# Reading a nanobody interface on an Acetobacteraceae monooxygenase

The surface this nanobody covers is mostly helical, with neighboring strands and a short loop completing a patch of mixed hydrophobic and charged side chains. It belongs to an antibiotic biosynthesis monooxygenase from Acetobacteraceae, possibly one domain of the full protein.

Target sequence: MMSEPVYLTAIIEVAPQHADQADRAMQDCIAHSRKEKACQRYFIYRDLEKPGRFVANEIWASSEGLDAHSASPHFQALIATLKTLSAKIEIMKVSPIEPQA

Starting nanobody: QVQLQESGGGSVQPGGSLTLSCAASGYTVNTYAMGWFRQAPGKENEGVAAIAAGSDYTTYADSVKGRFTISRDNAKDTVYLRMNSLKPEDTAIYYCASAKVNLRAGRIDYYWGQGTQVTVSS

Here is the predicted structure of the unmutated complex.
Amino acid sequence: MMSEPVYLTAIIEVAPQHADQADRAMQDCIAHSRKEKACQRYFIYRDLEKPGRFVANEIWASSEGLDAHSASPHFQALIATLKTLSAKIEIMKVSPIEPQA
Amino acid sequence: QVQLQESGGGSVQPGGSLTLSCAASGYTVNTYAMGWFRQAPGKENEGVAAIAAGSDYTTYADSVKGRFTISRDNAKDTVYLRMNSLKPEDTAIYYCASAKVNLRAGRIDYYWGQGTQVTVSS
Repeated sequence: MMSEPVYLTAIIEVAPQHADQADRAMQDCIAHSRKEKACQRYFIYRDLEKPGRFVANEIWASSEGLDAHSASPHFQALIATLKTLSAKIEIMKVSPIEPQA
Repeated sequence: QVQLQESGGGSVQPGGSLTLSCAASGYTVNTYAMGWFRQAPGKENEGVAAIAAGSDYTTYADSVKGRFTISRDNAKDTVYLRMNSLKPEDTAIYYCASAKVNLRAGRIDYYWGQGTQVTVSS
């Protein structure tokens, strides 16, 4: 009946000397992604113990919303930048663990 | 199936220019981010330049900014790297690469060409 939200976690690693550049590119992508109608959550965190390691947590209202995000100019610009920085990226589709009612 | 083939490598003297080409088959070069990487002898693979899918957004490694230009010809499904003011430290095998980000599947599919040698020496 209703679309199910899609949950993503990503781990992104660049060499420490590239951390500031990756951070700046992520800031632009975060700002634009949060304006997408289907975006329910979009945060990217810095690993405080490993410079250049980042963790993204995302919630999209539907698979169609995620498809639109994947095609967006801001996402594609981030991917291009991360590629130039030789980033390692791991993407995980996840589901929340809920407490018992 | 995505296939990438580089060409245009060769030997030049310092200060010279070369243009590398990357012909893609199995998809349109405008669909996914395309990039150039290089590996110098005894060094790790280094990202050089990338161009975003669906736009003219480009990004460069600091070591090549102002000297190298990445571009895309959608009609020929080809990405180019124009290299000017070449230096001996630009000597490397240059690889064209693509990353197909499939967020629905939770994976990234990487495709690499076989590489083309660029040598800058007197």

All structures and binding changes here are computed predictions, not experimental observations. Residues are numbered sequentially along each chain, without an antibody numbering scheme.

At the outset, the binder's CDR2 lies along the target helix carrying Gln76, Ala80 and Thr81, while CDR3 reaches across Phe75 toward Asp67 and the strand carrying Ile91. Each variant is built on and compared with the current lead, the best design so far.

## G35P

Gly35, in the binder's CDR1, only grazes the target's Lys83. The predicted consequence of proline for complex formation is no real difference.

Pro35 rests against Lys83, and the binder's Tyr110 now touches and hydrogen-bonds to that lysine too. These added contacts bring no clear benefit, and the starting design remains the lead.

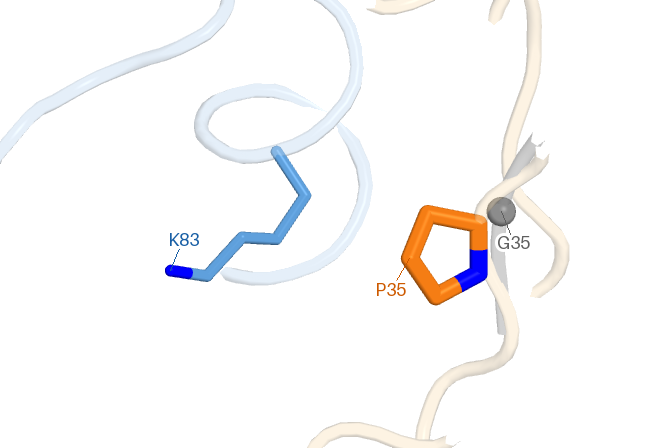
G35P beside target Lys83, with the old side chain gray, the new one orange and target residues blue, as in all close-ups. Each close-up shows one of several predicted models, with close polar atoms joined by dashes; the discussion ignores those that don't recur across predictions.

## A105Q

Ala105 in CDR3 makes only glancing contact with the target's Lys93. A105Q has essentially no effect on predicted binding.

Glutamine is just as loosely engaged, so its longer, polar side chain apparently finds nothing useful to do. The change is not kept.

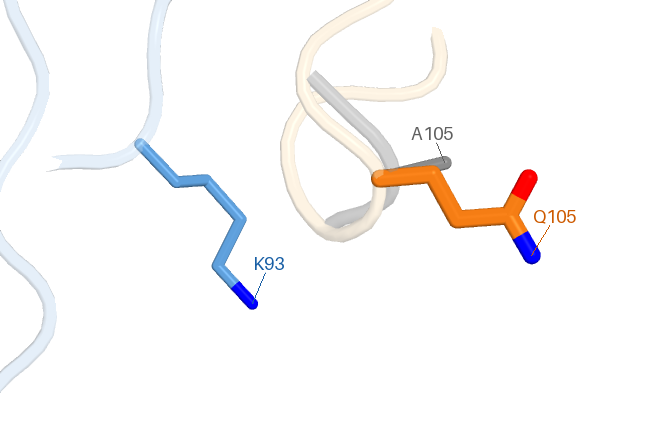
A105Q near target Lys93.

## L103M

Leu103 in CDR3 nestles among the target's Leu8, Leu66, Ser70, Phe75 and Ile91. The methionine variant has lower predicted affinity than the current lead and is dropped.

It yields no reliable bound structure, so its contacts are unknown. Both residues are hydrophobic, which suggests that this pocket suits leucine's branched shape better than a longer, more flexible chain.

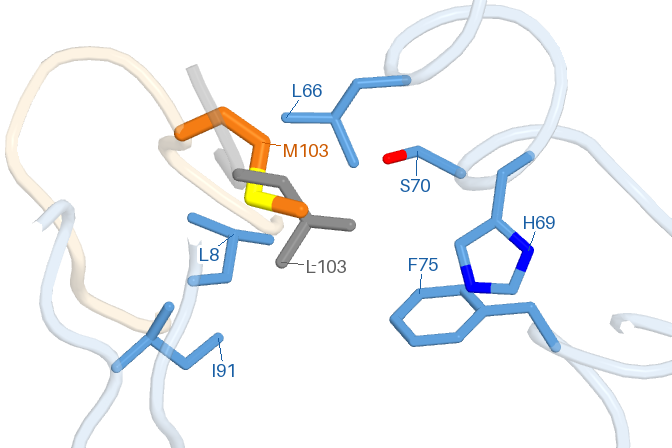
L103M among target Leu8, Leu66, His69, Ser70, Phe75 and Ile91.

## A53D

Ala53 in CDR2 sits against the target's Gln76. After A53D, the binder is predicted to bind more loosely, so alanine stays.

The model cannot place this variant with confidence. One possibility is that the carboxylate loses water at the interface without finding a positive partner in return.

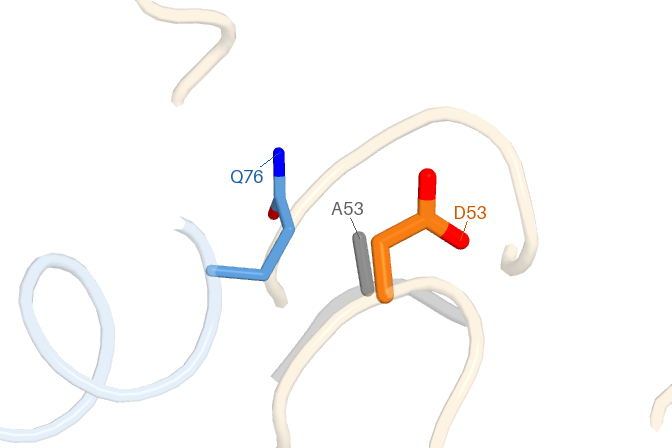
A53D next to target Gln76.

## A53L

The same alanine, touching the target's Gln76, now becomes leucine. For A53L, predicted binding holds steady.

Leu53 only brushes Gln76, while the binder's Tyr32 picks up target Ser70 and Gln76, and its Ala33 meets target Ala80. A larger, uncharged residue seems tolerable here with some rearrangement, but the lead is unchanged.

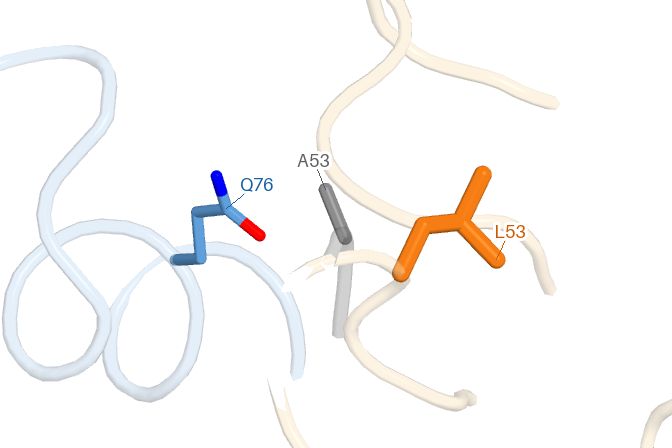
A53L next to target Gln76.

## G106L and R107G

In CDR3, Gly106 lightly touches the target's Ile91 and Lys93, and Arg107 skims Ile91. With both changes, predicted affinity decreases relative to the current lead, and neither is kept.

No dependable pose emerges. Leucine might crowd the target strand, or the new glycine might loosen the loop, but the pair cannot be separated.

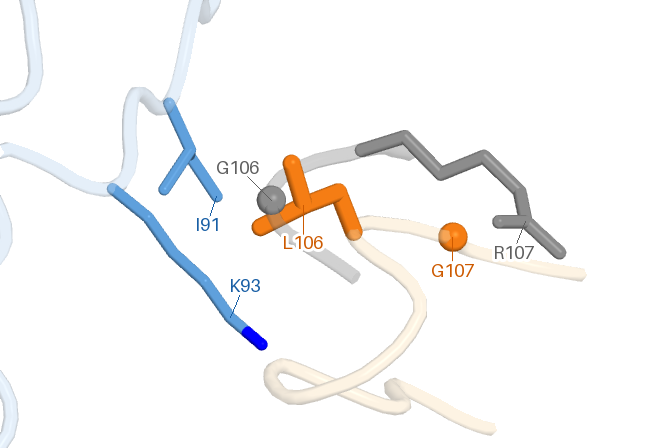
G106L and R107G beside target Ile91 and Lys93.

## Y110E

Tyr110 in CDR3 has marginal contact with the target's Ile89. The predicted consequence of Y110E is a large gain in binding, and this variant becomes the lead.

Glu110 makes no consistent target contact in this structure, although the binder's Ala99 now leans on target Lys83. The contacts alone do not explain so large a gain. A negative charge in the neighborhood of Lys83 could help, since electrostatic attraction does not require direct contact.

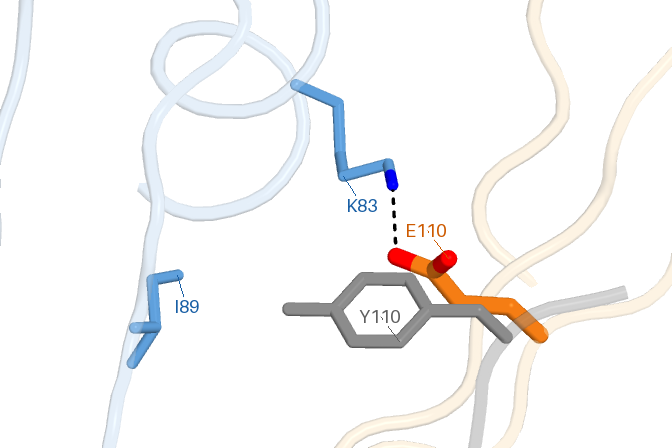
Y110E with target Lys83 and Ile89.

## T59S and R104K

Thr59 in CDR2 touches the target's Thr81 and hydrogen-bonds to Thr84 and the Ala80 backbone. Arg104 in CDR3 contacts target Ser63, forms a salt bridge with Asp67 and hydrogen-bonds through its backbone to Lys93. Together, the changes have little effect on predicted binding.

Ser59 keeps the Thr81 and Thr84 interactions but loses the Ala80 bond. Lys104 preserves the salt bridge and backbone bond, hydrogen-bonds to Ser63 and lies against Leu66 and Asp67. Retaining the hydroxyl and the positive charge probably preserves what matters. The Y110E design remains the lead.

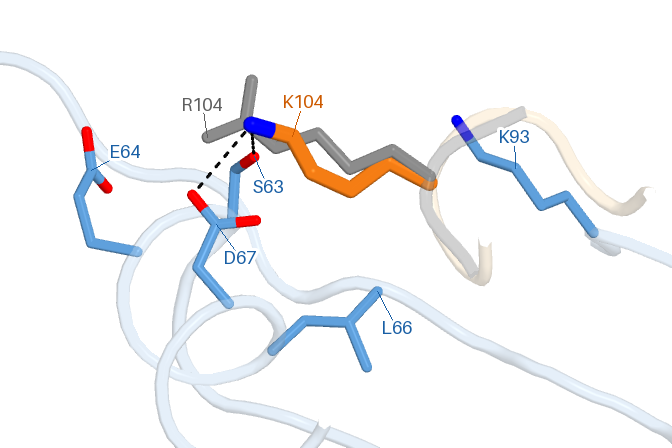
R104K with target Ser63, Glu64, Leu66, Asp67 and Lys93.

## A53Y and R104G

Ala53 contacts the target's Gln76, while Arg104 engages Ser63, Asp67 and Lys93. This variant's predicted affinity is much lower than the current lead's, and it is set aside.

Tyr53 still meets Gln76, but Gly104 retains only the backbone bond to Lys93. The missing salt bridge and a floppier loop are plausible causes, though the bulky tyrosine may contribute.

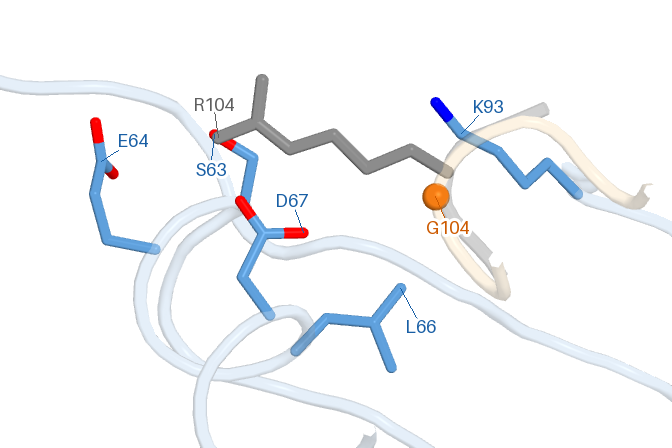
R104G with target Ser63, Glu64, Leu66, Asp67 and Lys93.

## A53L and I108P

Here the change at Ala53, beside the target's Gln76, is paired with one at Ile108, a CDR3 residue resting on target Ile89. After both, the binder is expected to bind far more loosely, so neither carries forward.

The bound arrangement is uncertain. A53L alone was neutral on the earlier lead, which casts suspicion on proline, though I108P is not tested alone. Proline restricts the backbone and could distort CDR3 where it meets the target strand.

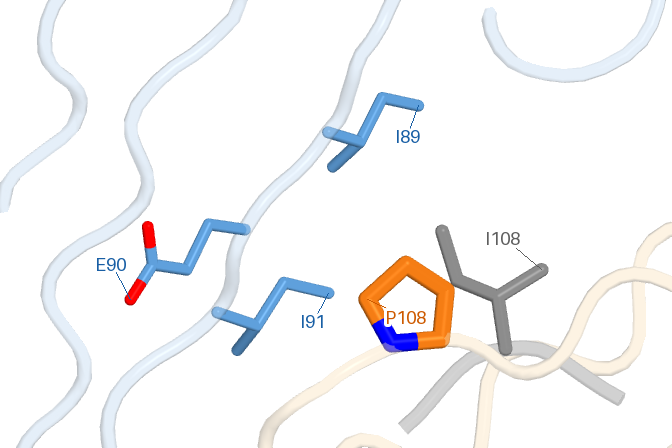
I108P beside target Ile89, Glu90 and Ile91.

## A52V

Ala52 in CDR2 also lies against the target's Gln76. For A52V, predicted binding is much lower, and the change is discarded.

Val52 reaches target Pro73, Gln76 and Ala77, and the backbone of the binder's Ala33 hydrogen-bonds to Gln76. However, Ala53 loses its contact with Gln76, and Thr59 its packing against Thr81. The branched side chain seems to shift CDR2 on the helix, showing that a residue can touch more of the target while the overall fit suffers.

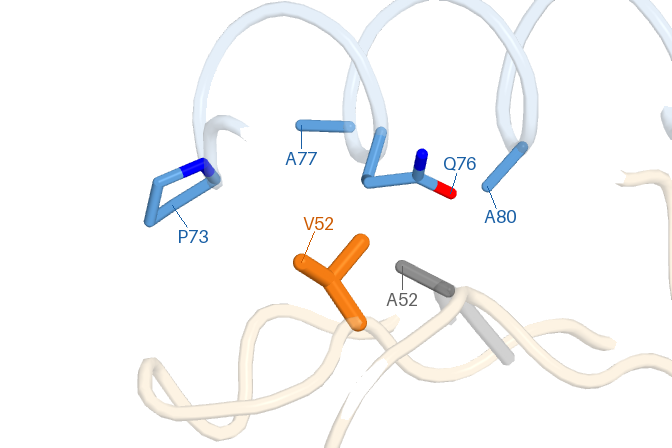
A52V with target Pro73, Gln76, Ala77 and Ala80.

## A52Y

Tyrosine now replaces that same alanine next to the target's Gln76. Predicted affinity decreases sharply relative to the current lead, which keeps Ala52.

There is no trustworthy pose to inspect. Taken with valine, the result suggests that this position has little room for anything beyond a methyl group.

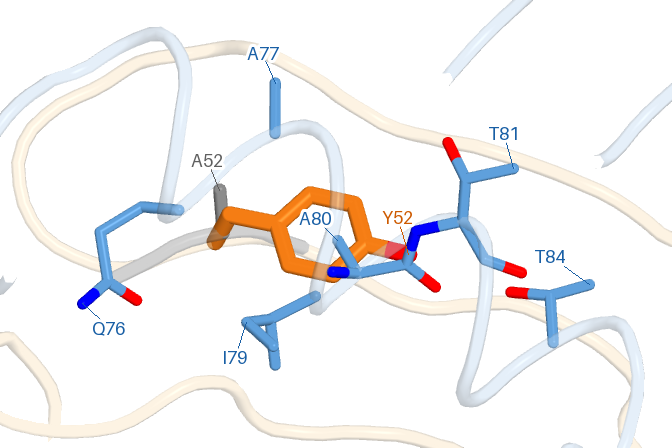
A52Y laid onto the earlier design's pose, with target Gln76, Ala77, Ile79, Ala80, Thr81 and Thr84.

## R107K

Arg107 in CDR3 is only just in contact with the target's Ile91. Swapping it for lysine makes no appreciable difference to predicted complex formation, and the lead stands.

Lys107 has no persistent target contact. The position appears peripheral enough for either positive side chain to serve.

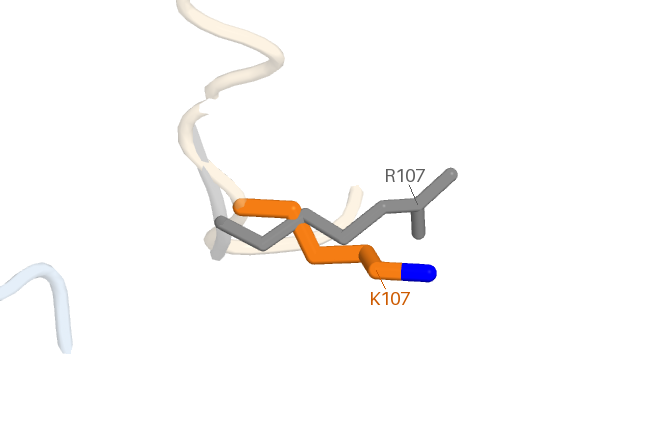
R107K, with no target residue close enough to be drawn.

## R104E

Arg104 contacts the target's Ser63, pairs with Asp67 and bonds to Lys93 through its backbone. R104E weakens predicted binding and is not adopted.

Glu104 holds no stable target contact, and neighboring Leu103 loses target Leu8, Ser70 and Phe75. The binder's Gly106 gains a backbone-to-backbone hydrogen bond with target Ile91, apparently too little to compensate. Repulsion from Asp67 probably displaces the loop, which fits the tolerance for lysine seen earlier.

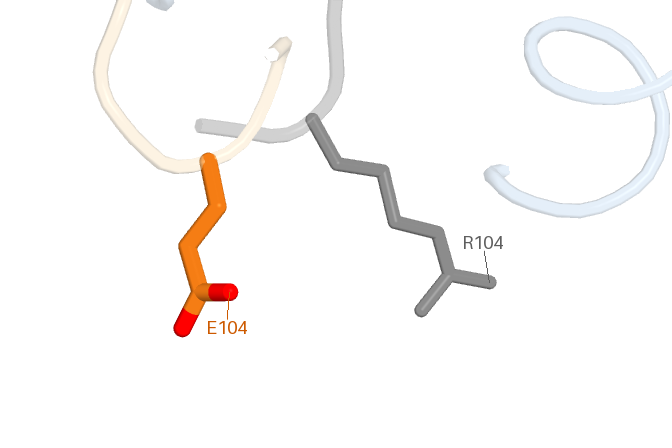
R104E, with the old binder laid onto the new pose and no target residue close enough to be drawn.

## A33I and G106A

Ala33 in CDR1 scarcely reaches the target's Ile79, and Gly106 grazes Ile91 and Lys93. The variant has higher predicted affinity than the current lead, so both changes carry forward alongside Y110E.

Ile33 settles against Ile79 and Ala80, and Ala106 against Ile91 and Lys93, while the binder's Ala99 eases away from Lys83. Each new side chain plausibly fills a small gap with nonpolar surface, but their individual contributions are unknown.

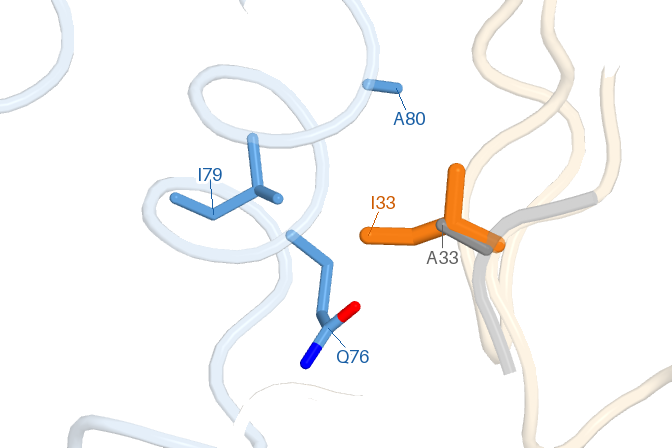
A33I with target Gln76, Ile79 and Ala80.

## A99I

Ala99 in CDR3 is now only in faint contact with the target's Lys83. After A99I, the binder is predicted to bind tighter, and the change is kept.

Ile99 presses against Lys83. Lysine has a long hydrocarbon stem beneath its charged tip, and isoleucine likely covers that stem better than alanine can.

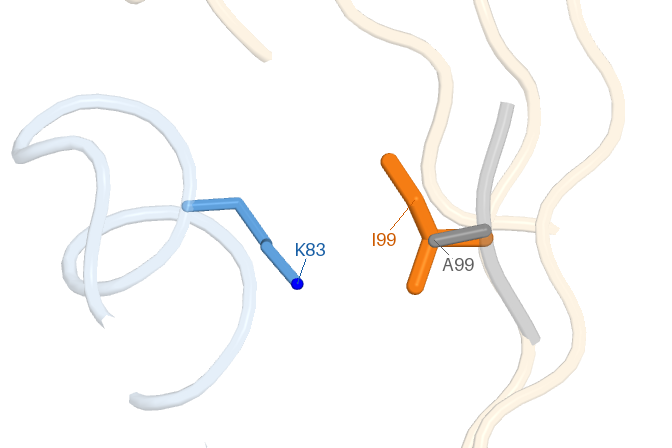
A99I beside target Lys83.

## The resulting design

The best design overall combines A33I, A99I, G106A and Y110E. It is predicted to bind far better than the starting nanobody, with a confidently modelled interface in which Glu110 now forms a salt bridge with the target's Lys83.

Final sequence: QVQLQESGGGSVQPGGSLTLSCAASGYTVNTYIMGWFRQAPGKENEGVAAIAAGSDYTTYADSVKGRFTISRDNAKDTVYLRMNSLKPEDTAIYYCASIKVNLRAARIDEYWGQGTQVTVSS

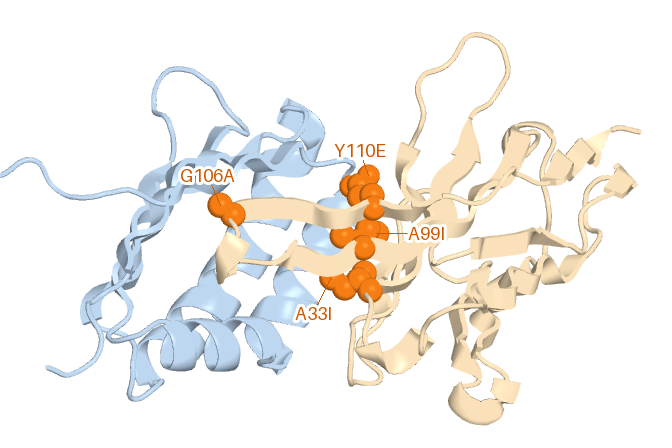
The whole final complex, with the target pale blue, the binder pale orange and side chains that differ from the start as orange spheres.

## What this target wants

The predictions favor a CDR3 that places Leu103 in the hydrophobic pocket around target Leu66, Phe75 and Ile91, with arginine or lysine at binder position 104 facing Asp67. The binder's Val101 covers target Phe75 and Ile79, and its Ile108 covers Ile89 and Ile91. Target Lys83 appears best served by both nonpolar contact from Ile99 and a negative charge from Glu110. Modest hydrophobic additions at binder positions 33 and 106 are favored as a pair.

In CDR2, the models prefer a small Ala52 against target Gln76, with Tyr57 and a hydroxyl-bearing residue at 59 along the same helix. Framework Phe37 and Gly47 complete the interface at target Lys83 and Ser86, though neither is varied.

The predictions argue against valine or tyrosine at binder position 52, acidic residues at 53 or 104, and methionine at 103. Glycine at 104, proline at 108 and the G106L/R107G pair also look risky, although that evidence comes only from combined changes.